The starting design is a helical minibinder of 92 residues that lies against a VapC family toxin of a type II toxin-antitoxin system from the Terrabacteria group. Every structure and binding effect described here is computed, and none is measured.

Target sequence: MKLLLDTHILLWALTDDARLPAKARKLIEDADNDICYSVVSPWEVQIKHDLHPDKLAVNARELAGYCEQAGFRPLSIRLQHVFGLASLEREAGAGVHKDPFDRMLVCQAAAEKMLLVTHDSRLGEYTEPCVFVV

Starting binder sequence: DERRERILRAYREAAEQAERALREAEAGEPEEDPSVVARRLLARLRKAYRENGGEPPEEPELYRAQREAARLVFRLLEEYGDEGARQLREFL

Predicted structure:
């Protein structure tokens, strides 16, 4: 099965953080699964590094290196992923969700037929069936 | 084959050395600076990855060995090595 980790799940898995939900840990440790992260995650890390280097000395290049050593594959953004943004729909009654990185993750998972693993219940409010809230 | 076995051994040895270094550092009796050990082991992980063709292993036994080695080396690096690795946990 192909998994796409959001930034929180990715960082928890890399640091062996106790906050990583047991379901996510089991999926990530299953060797039959192909574990990916979007380039949006190193992008987020780079933004925080540039704004507050004293609070986060790790940059995008270093994060990508750590992901590589952990056996995680990068997923680039493609034009078809960007086109998918126009088709995103939220469940009836769900609030507005404007985080551009999270929206890109949903589009990438849908286009690439991956399971998006997230701890954010707001991502589960998209109608796309590819979101797996842990 | 011989390349596969060499890569598997490299991951397993890195995991064992990282675990030993963690135990020694926690006991207050490390024979080497744990930050130096962490950096050396990370370099060995990088070498093993390149020998595997610059891709994650597809074979389950190699994949599990890579995951275990990375997990332990990262813990050693986070707790005793680079300040930046420690800060990743706090990003969230």
């Amino acid at each position: 099965m192909k998994l796409l980790l959001d930034t929180h799940i990715l960082l928890w898995a890399l640091t062996d953080d106790a906050r990583l939900p047991a379901k996510a840990r089991k999926l990530i440790e299953d060797a039959d699964n192909d574990i990916c992260y979007s380039v949006v995650s190193p992008w987020e890390v780079q933004i925080k590094h540039d704004l507050h280097p004293d609070k986060l000395a790790v940059n995008a290049r270093e994060l990508a290196g750590y992901c590589e050593q952990a056996g995680f594959r990068p997923l680039s953004i493609r034009l078809q992923h960007v086109f998918g943004l126009a088709s995103l729909e939220r469940e009836a009654g769900a609030g507005v969700h404007k985080d551009p990185f999270d929206r890109m993750l949903v589009c990438q998972a849908a286009a690439e037929k991956m399971l998006l693993v997230t701890h954010d219940s707001r991502l589960g409010e998209y109608t796309e069936p590819c979101v797996f809230v842990v | 084959d011989e390349r596969r076995e060499r890569i598997l051994r490299a991951y397993r040895e890195a995991a064992e050395q990282a675990e030993r270094a963690l135990r020694e550092a926690e006991a207050g009796e490390p024979e080497e600076d744990p930050s130096v050990v962490a950096r050396r082991l990370l370099a060995r992980l990088r070498k093993a990855y390149r020998e595997n063709g610059g891709e994650p292993p597809e074979e389950p036994e190699l994949y599990r060995a890579q995951r275990e080695a990375a997990r332990l080396v990262f813990r050693l690096l986070e707790e005793y090595g680079d300040e930046g690795a420690r800060q990743l946990r706090e990003f969230l």

The binder's third helix runs across the target, setting F74 against target L14 and Y66 and pairing R71 and R75 with target D16. Its fourth helix and tail bring L88, F91 and L92 to a largely nonpolar surface that includes target L11, W12, L56 and V58. Binder Y63, Q66, R67 and Q87 hydrogen bond to the target's backbone, while the second helix rests on target E68 and Q69. Each mutant is built on the running best, initially this design, and compared with it.

Y63->R is predicted to strengthen binding to the target greatly. In the third helix, the tyrosine lies against target A31 and hydrogen bonds to the backbone of target I28. Arginine stays on A31, bonds to that residue's backbone instead, and adds a salt bridge with target D34. The new charge pair probably outweighs the cost of approaching the positive target R73, although neighboring contacts also rearrange. This mutant becomes the running best.

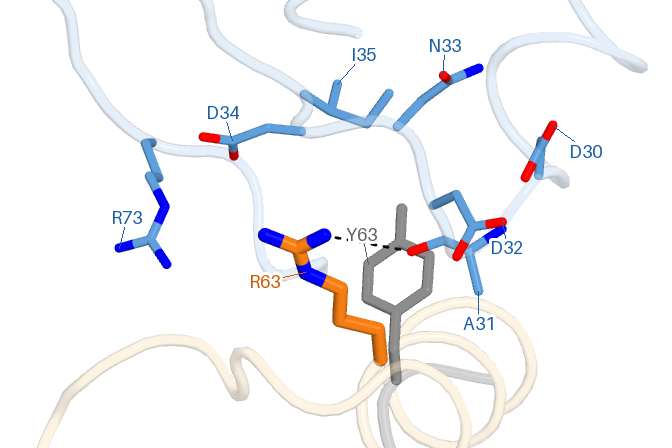
Y63->R near target A31, D34 and R73, with the old side chain in gray, the new one in orange and target residues in blue. Each close-up shows one of several predicted models, with close polar atoms joined by dashes; the text goes by what most predictions agree on, which may be fewer bonds.

The expected effect of Q66->M on affinity is strongly detrimental. This third-helix glutamine hydrogen bonds to the backbone of target E68 and Q69. Methionine is similar in size and still touches target Q69, along with G71, but it has no amide to make those bonds. Filling the space is apparently not enough, and the glutamine stays.

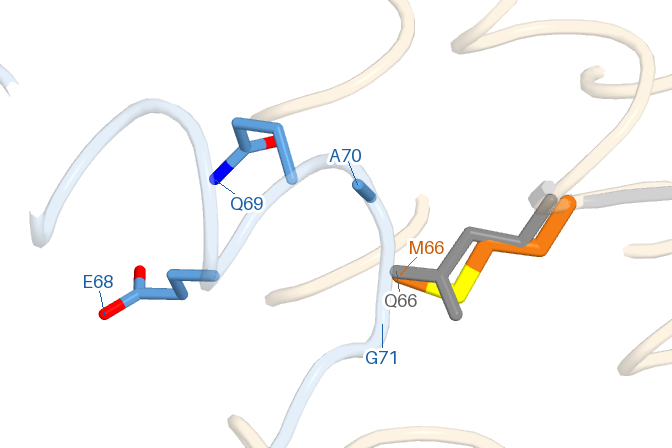
Q66->M beside target E68, Q69, A70 and G71.

For the L45->F mutant, the modelled affinity declines sharply. The leucine, in the second helix, only grazes target Q69. Phenylalanine settles against that residue, but binder R46 loses both its packing and its backbone hydrogen bond there. The larger ring may be displacing a more useful neighbor, so a new contact should always be weighed against what disappears around it.

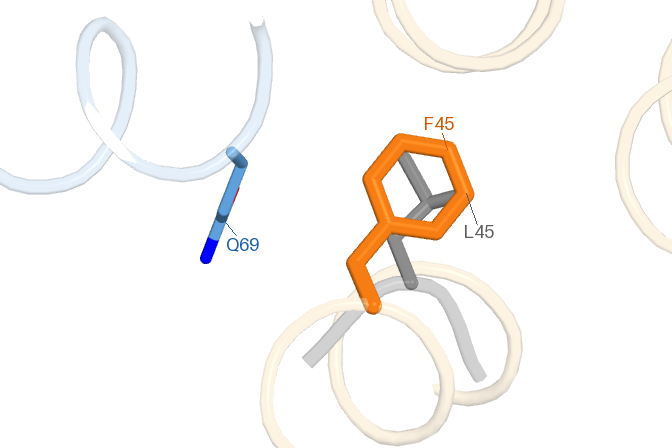
L45->F beside target Q69.

L88->I, when placed in the running best, leaves predicted binding about where it was. Both side chains reach from the fourth helix to target L11, V58 and Y66. Isoleucine also meets target T15, while binder Q87 gives up some of its contacts. One branched hydrocarbon seems to serve as well as the other, and leucine is retained.

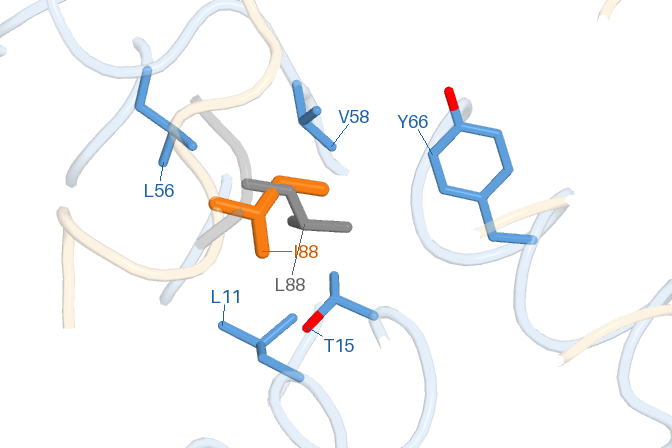
L88->I among target L11, T15, L56, V58 and Y66.

With Q66->G, the binder is computed to be far looser than the running best. Glycine has no side chain, so the hydrogen bonds to the backbone of target E68 and Q69 vanish and little contact remains. It may also destabilize the helix, but the missing bonds are the explanation it shares with methionine.

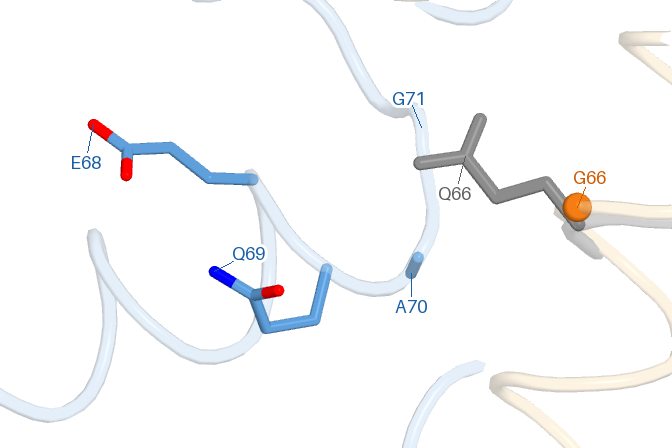
Q66->G beside target E68, Q69, A70 and G71.

L92->N seems not to matter for predicted binding. The leucine at the binder's C terminus rests on target H8, L11 and W12. Asparagine keeps only H8, to which it now hydrogen bonds. The polar bond may offset the lost nonpolar contact, or the end of the chain may simply contribute little. The mutation is not carried forward.

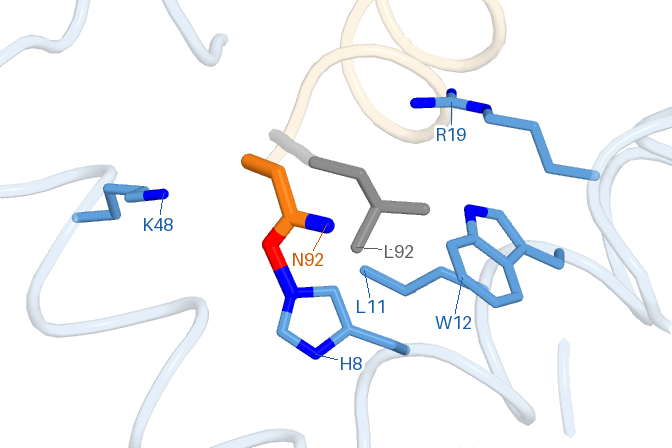
L92->N near target H8, L11 and W12.

F74->N weakens modelled binding to the target. The phenylalanine ring extends from the third helix onto target L14 and Y66, and asparagine trades that packing for a hydrogen bond to the L14 backbone. Unlike the similar exchange at the tail, this one has a cost, plausibly because a small amide cannot cover these hydrophobic side chains.

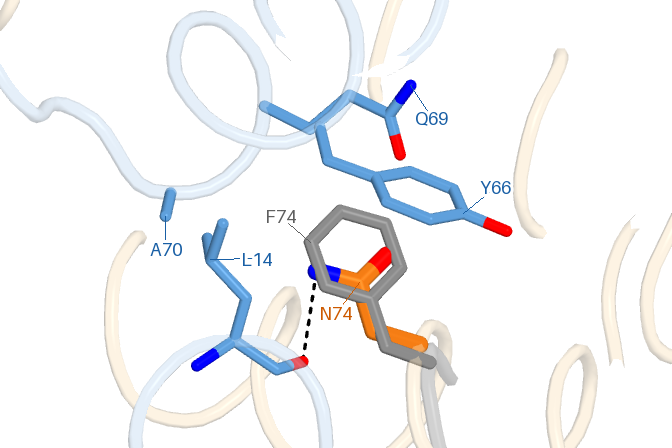
F74->N near target L14 and Y66.

Little effect on affinity is expected from Q87->R. The fourth-helix glutamine hydrogen bonds to the backbone of target D54, K55 and A57. Arginine keeps only the bond to D54, but lies along target K55, L56 and now A57. Its longer chain may repay in packing what it loses in bonding. The running best is unchanged.

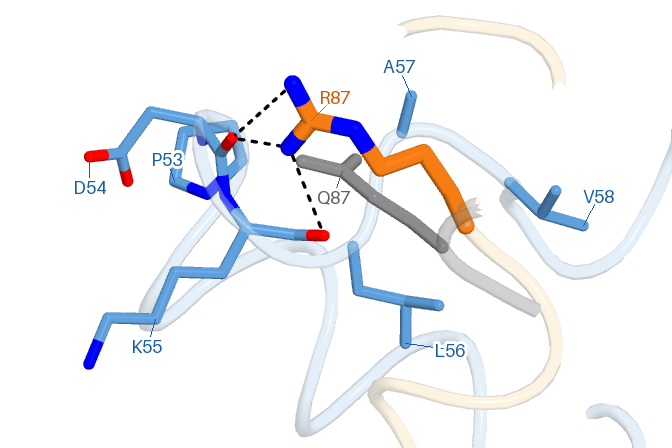
Q87->R along target D54, K55, L56 and A57.

For the A85->M mutant, the predicted affinity improves. Alanine at this fourth-helix position scarcely reaches target Y66, whereas methionine packs against it. A long, flexible, sulfur-containing side chain suits an aromatic neighbor and probably fills space that was empty. Binder R67 loses its contact with target I35, but the balance is favorable, and M85 joins R63 in the running best.

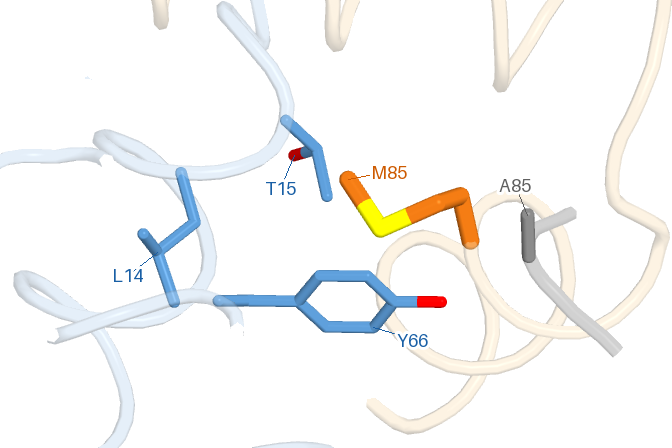
A85->M near target L14, T15 and Y66.

Q66->G, when placed in this updated running best, shifts computed binding very unfavorably. The hydrogen bonds to the backbone of target E68 and Q69 disappear again, and binder L88 loses contact with target L11 and L56. The added packing from M85 does not appear to make the glutamine dispensable.

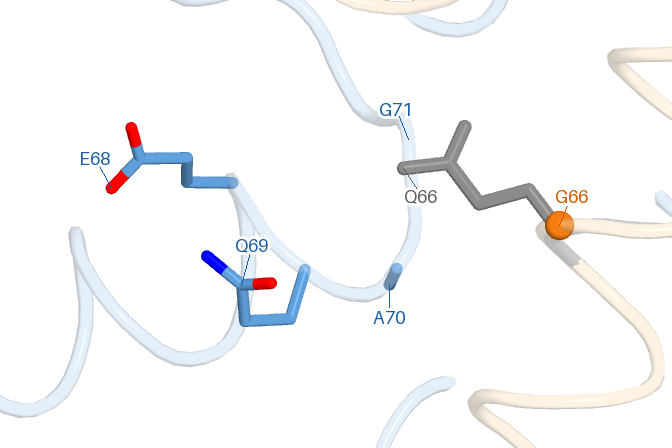
Q66->G with target E68, Q69, A70 and G71 nearby.

With E78->A, the binder is predicted to be tighter than the running best. The third-helix glutamate has no lasting contact with the target, and alanine only brushes target T15, so direct contacts do not explain the gain. Elsewhere, binder Y49 reaches target Q69 and binder R89 bonds to the backbone of target T15, while some other packing is lost. Removing an unpaired negative charge near the loop that carries target D16 and D17 might help. A78 is carried forward with R63 and M85.

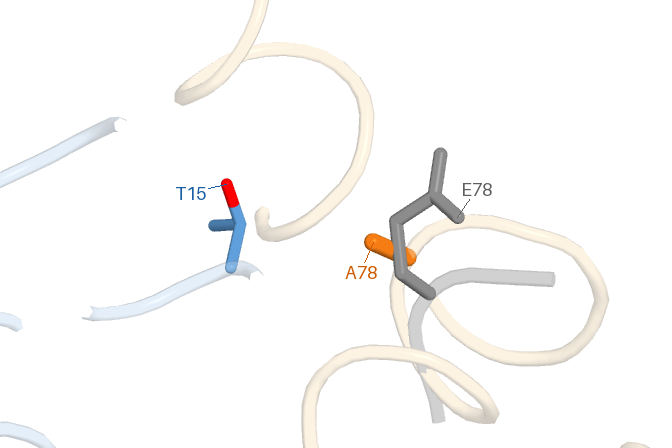
E78->A beside target T15.

On this background, Q66->G seems to hurt modelled binding plainly, though less severely than before. The glutamine's bonds to the backbone of target E68 and Q69 are lost, and glycine makes no stable contact. Binder P56 and F74 gain packing on target G71 and A70 respectively, which may cushion the loss.

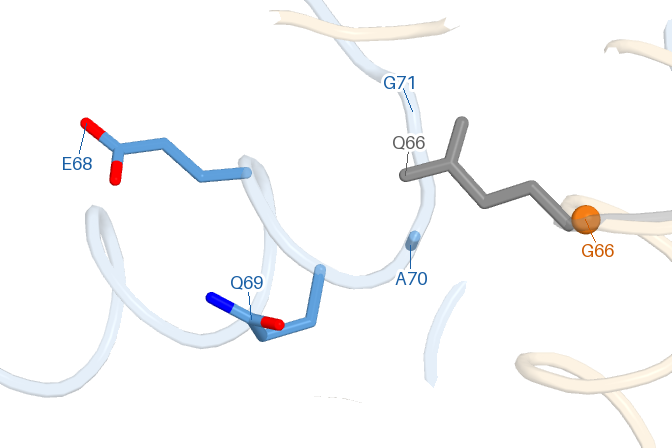
Q66->G opposite the target stretch from E68 to G71.

L88->K is predicted to weaken binding to the target. In the running best, this leucine sits on target L56 and V58. Lysine keeps both and also touches target L11, but it brings a charge onto a nonpolar patch with no salt bridge to compensate. The likely cost is stripping water from that charge, and binder R89 also loses some contact with target T15 and D17.

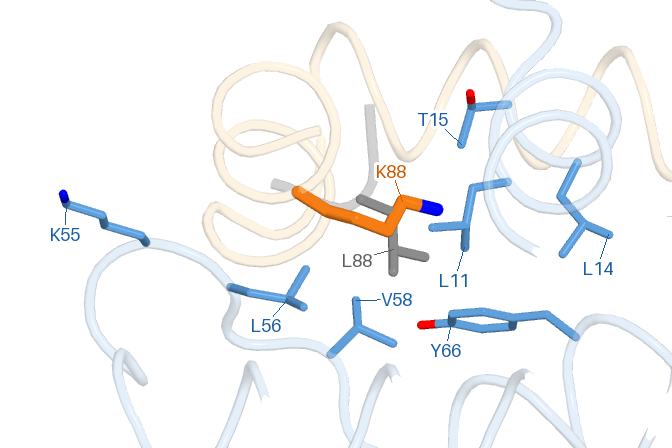
L88->K among target L11, L56 and V58.

No appreciable effect on affinity is expected from E90->D. Glutamate at the end of the fourth helix only skims target R19 and K48. The shorter aspartate forms a salt bridge with R19, while binder L92 slips off target W12. The changes may cancel, or competing water may leave the bridge worth little. Glutamate is kept.

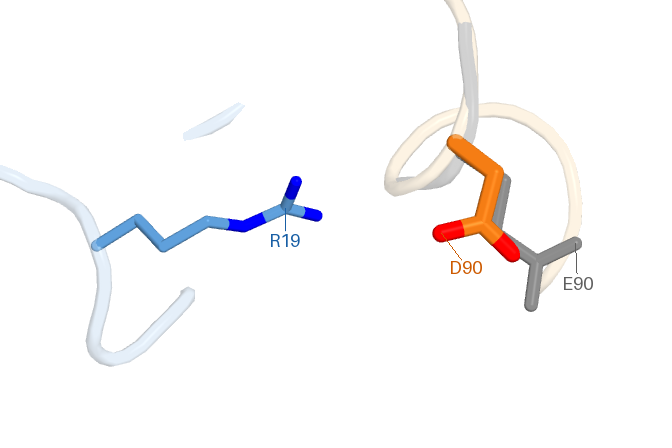
E90->D beside target R19.

For the R64->T mutant, the computed affinity holds roughly steady. The third-helix arginine leans on target A31, which threonine hardly reaches. At the tail, binder F91 loses its backbone bond to target K48, and binder L92 leaves target H8 and W12. None of these contacts appears decisive here, and the running best stays as it is.

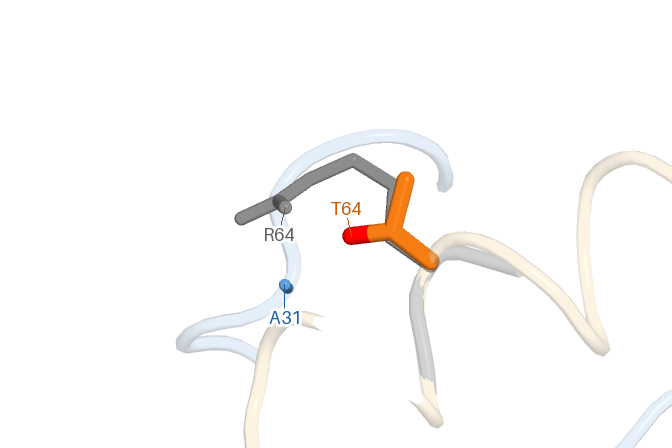
R64->T beside target A31.

L88->M, when placed in the running best, leaves predicted binding much where it was. Methionine gives up target L56, keeps V58, and spreads onto target L11, T15 and Y66. Read alongside isoleucine and lysine, it suggests that nonpolar character matters more at this position than exact shape or breadth of contact. Leucine remains.

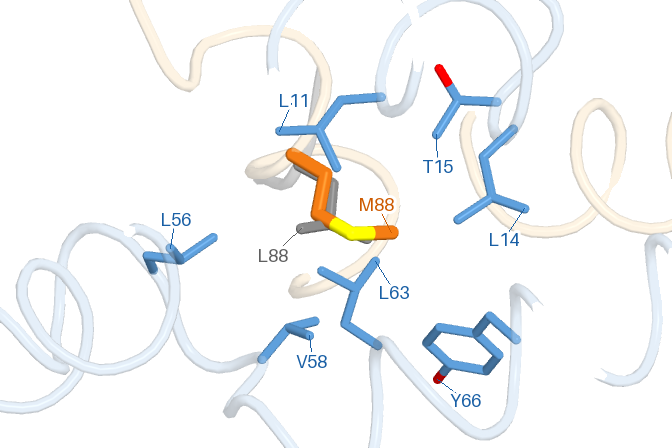
L88->M among target L11, T15, L56, V58 and Y66.

R75->H seems to make little difference to modelled binding. The third-helix arginine forms a salt bridge with target D16, and histidine replaces it with a hydrogen bond while still resting on that residue. A polar partner may be enough, perhaps because binder R71 already pairs with the same aspartate. The mutation is not adopted.

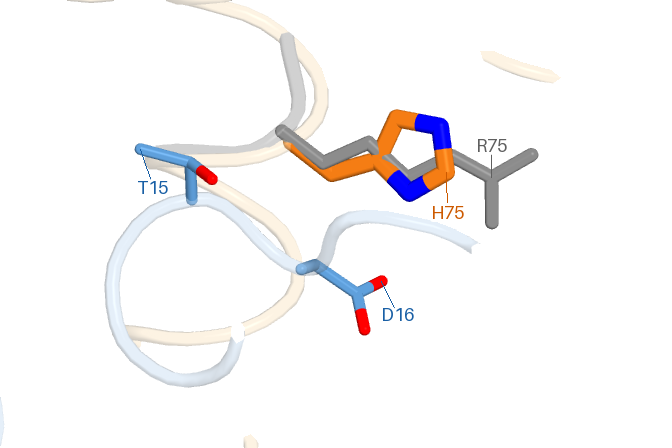
R75->H near target T15 and D16.

The best design overall carries Y63->R + E78->A + A85->M. It is predicted to bind far better than the starting design, and its interface is modelled with confidence.

Final binder sequence: DERRERILRAYREAAEQAERALREAEAGEPEEDPSVVARRLLARLRKAYRENGGEPPEEPELRRAQREAARLVFRLLAEYGDEGMRQLREFL

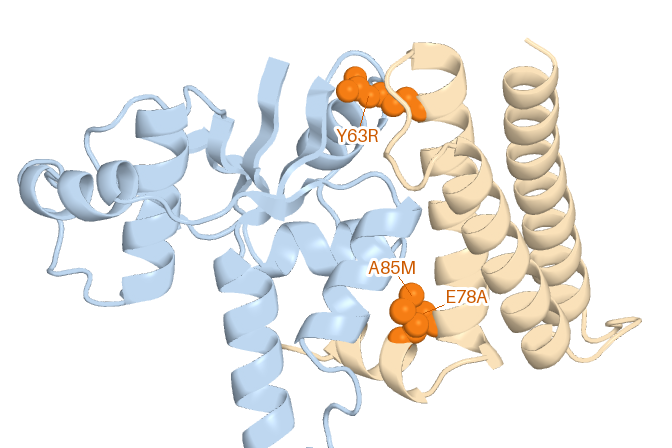
The whole final complex, with the target in pale blue, the binder in pale orange and the side chains that differ from the start as orange spheres.

Against this target, the predictions favor a nonpolar center flanked by well-placed polar side chains. The center calls for a large hydrophobic residue such as phenylalanine at binder position 74, over target L14 and Y66, and methionine at binder position 85 to reach the same tyrosine. Leucine, isoleucine or methionine suits binder position 88, near target V58. On the flank, the favored residues are binder Q66, bonding to the backbone of target E68 and Q69, and binder R63, pairing with target D34. Alanine is preferred to glutamate at binder position 78, for reasons that remain uncertain.

Binder positions 64, 75, 87, 90 and 92 each tolerate the one substitution tried, with no predicted gain. The predictions argue against removing the amide at binder position 66, putting a small polar residue at 74, introducing a charged lysine at 88, or placing a bulky ring at 45.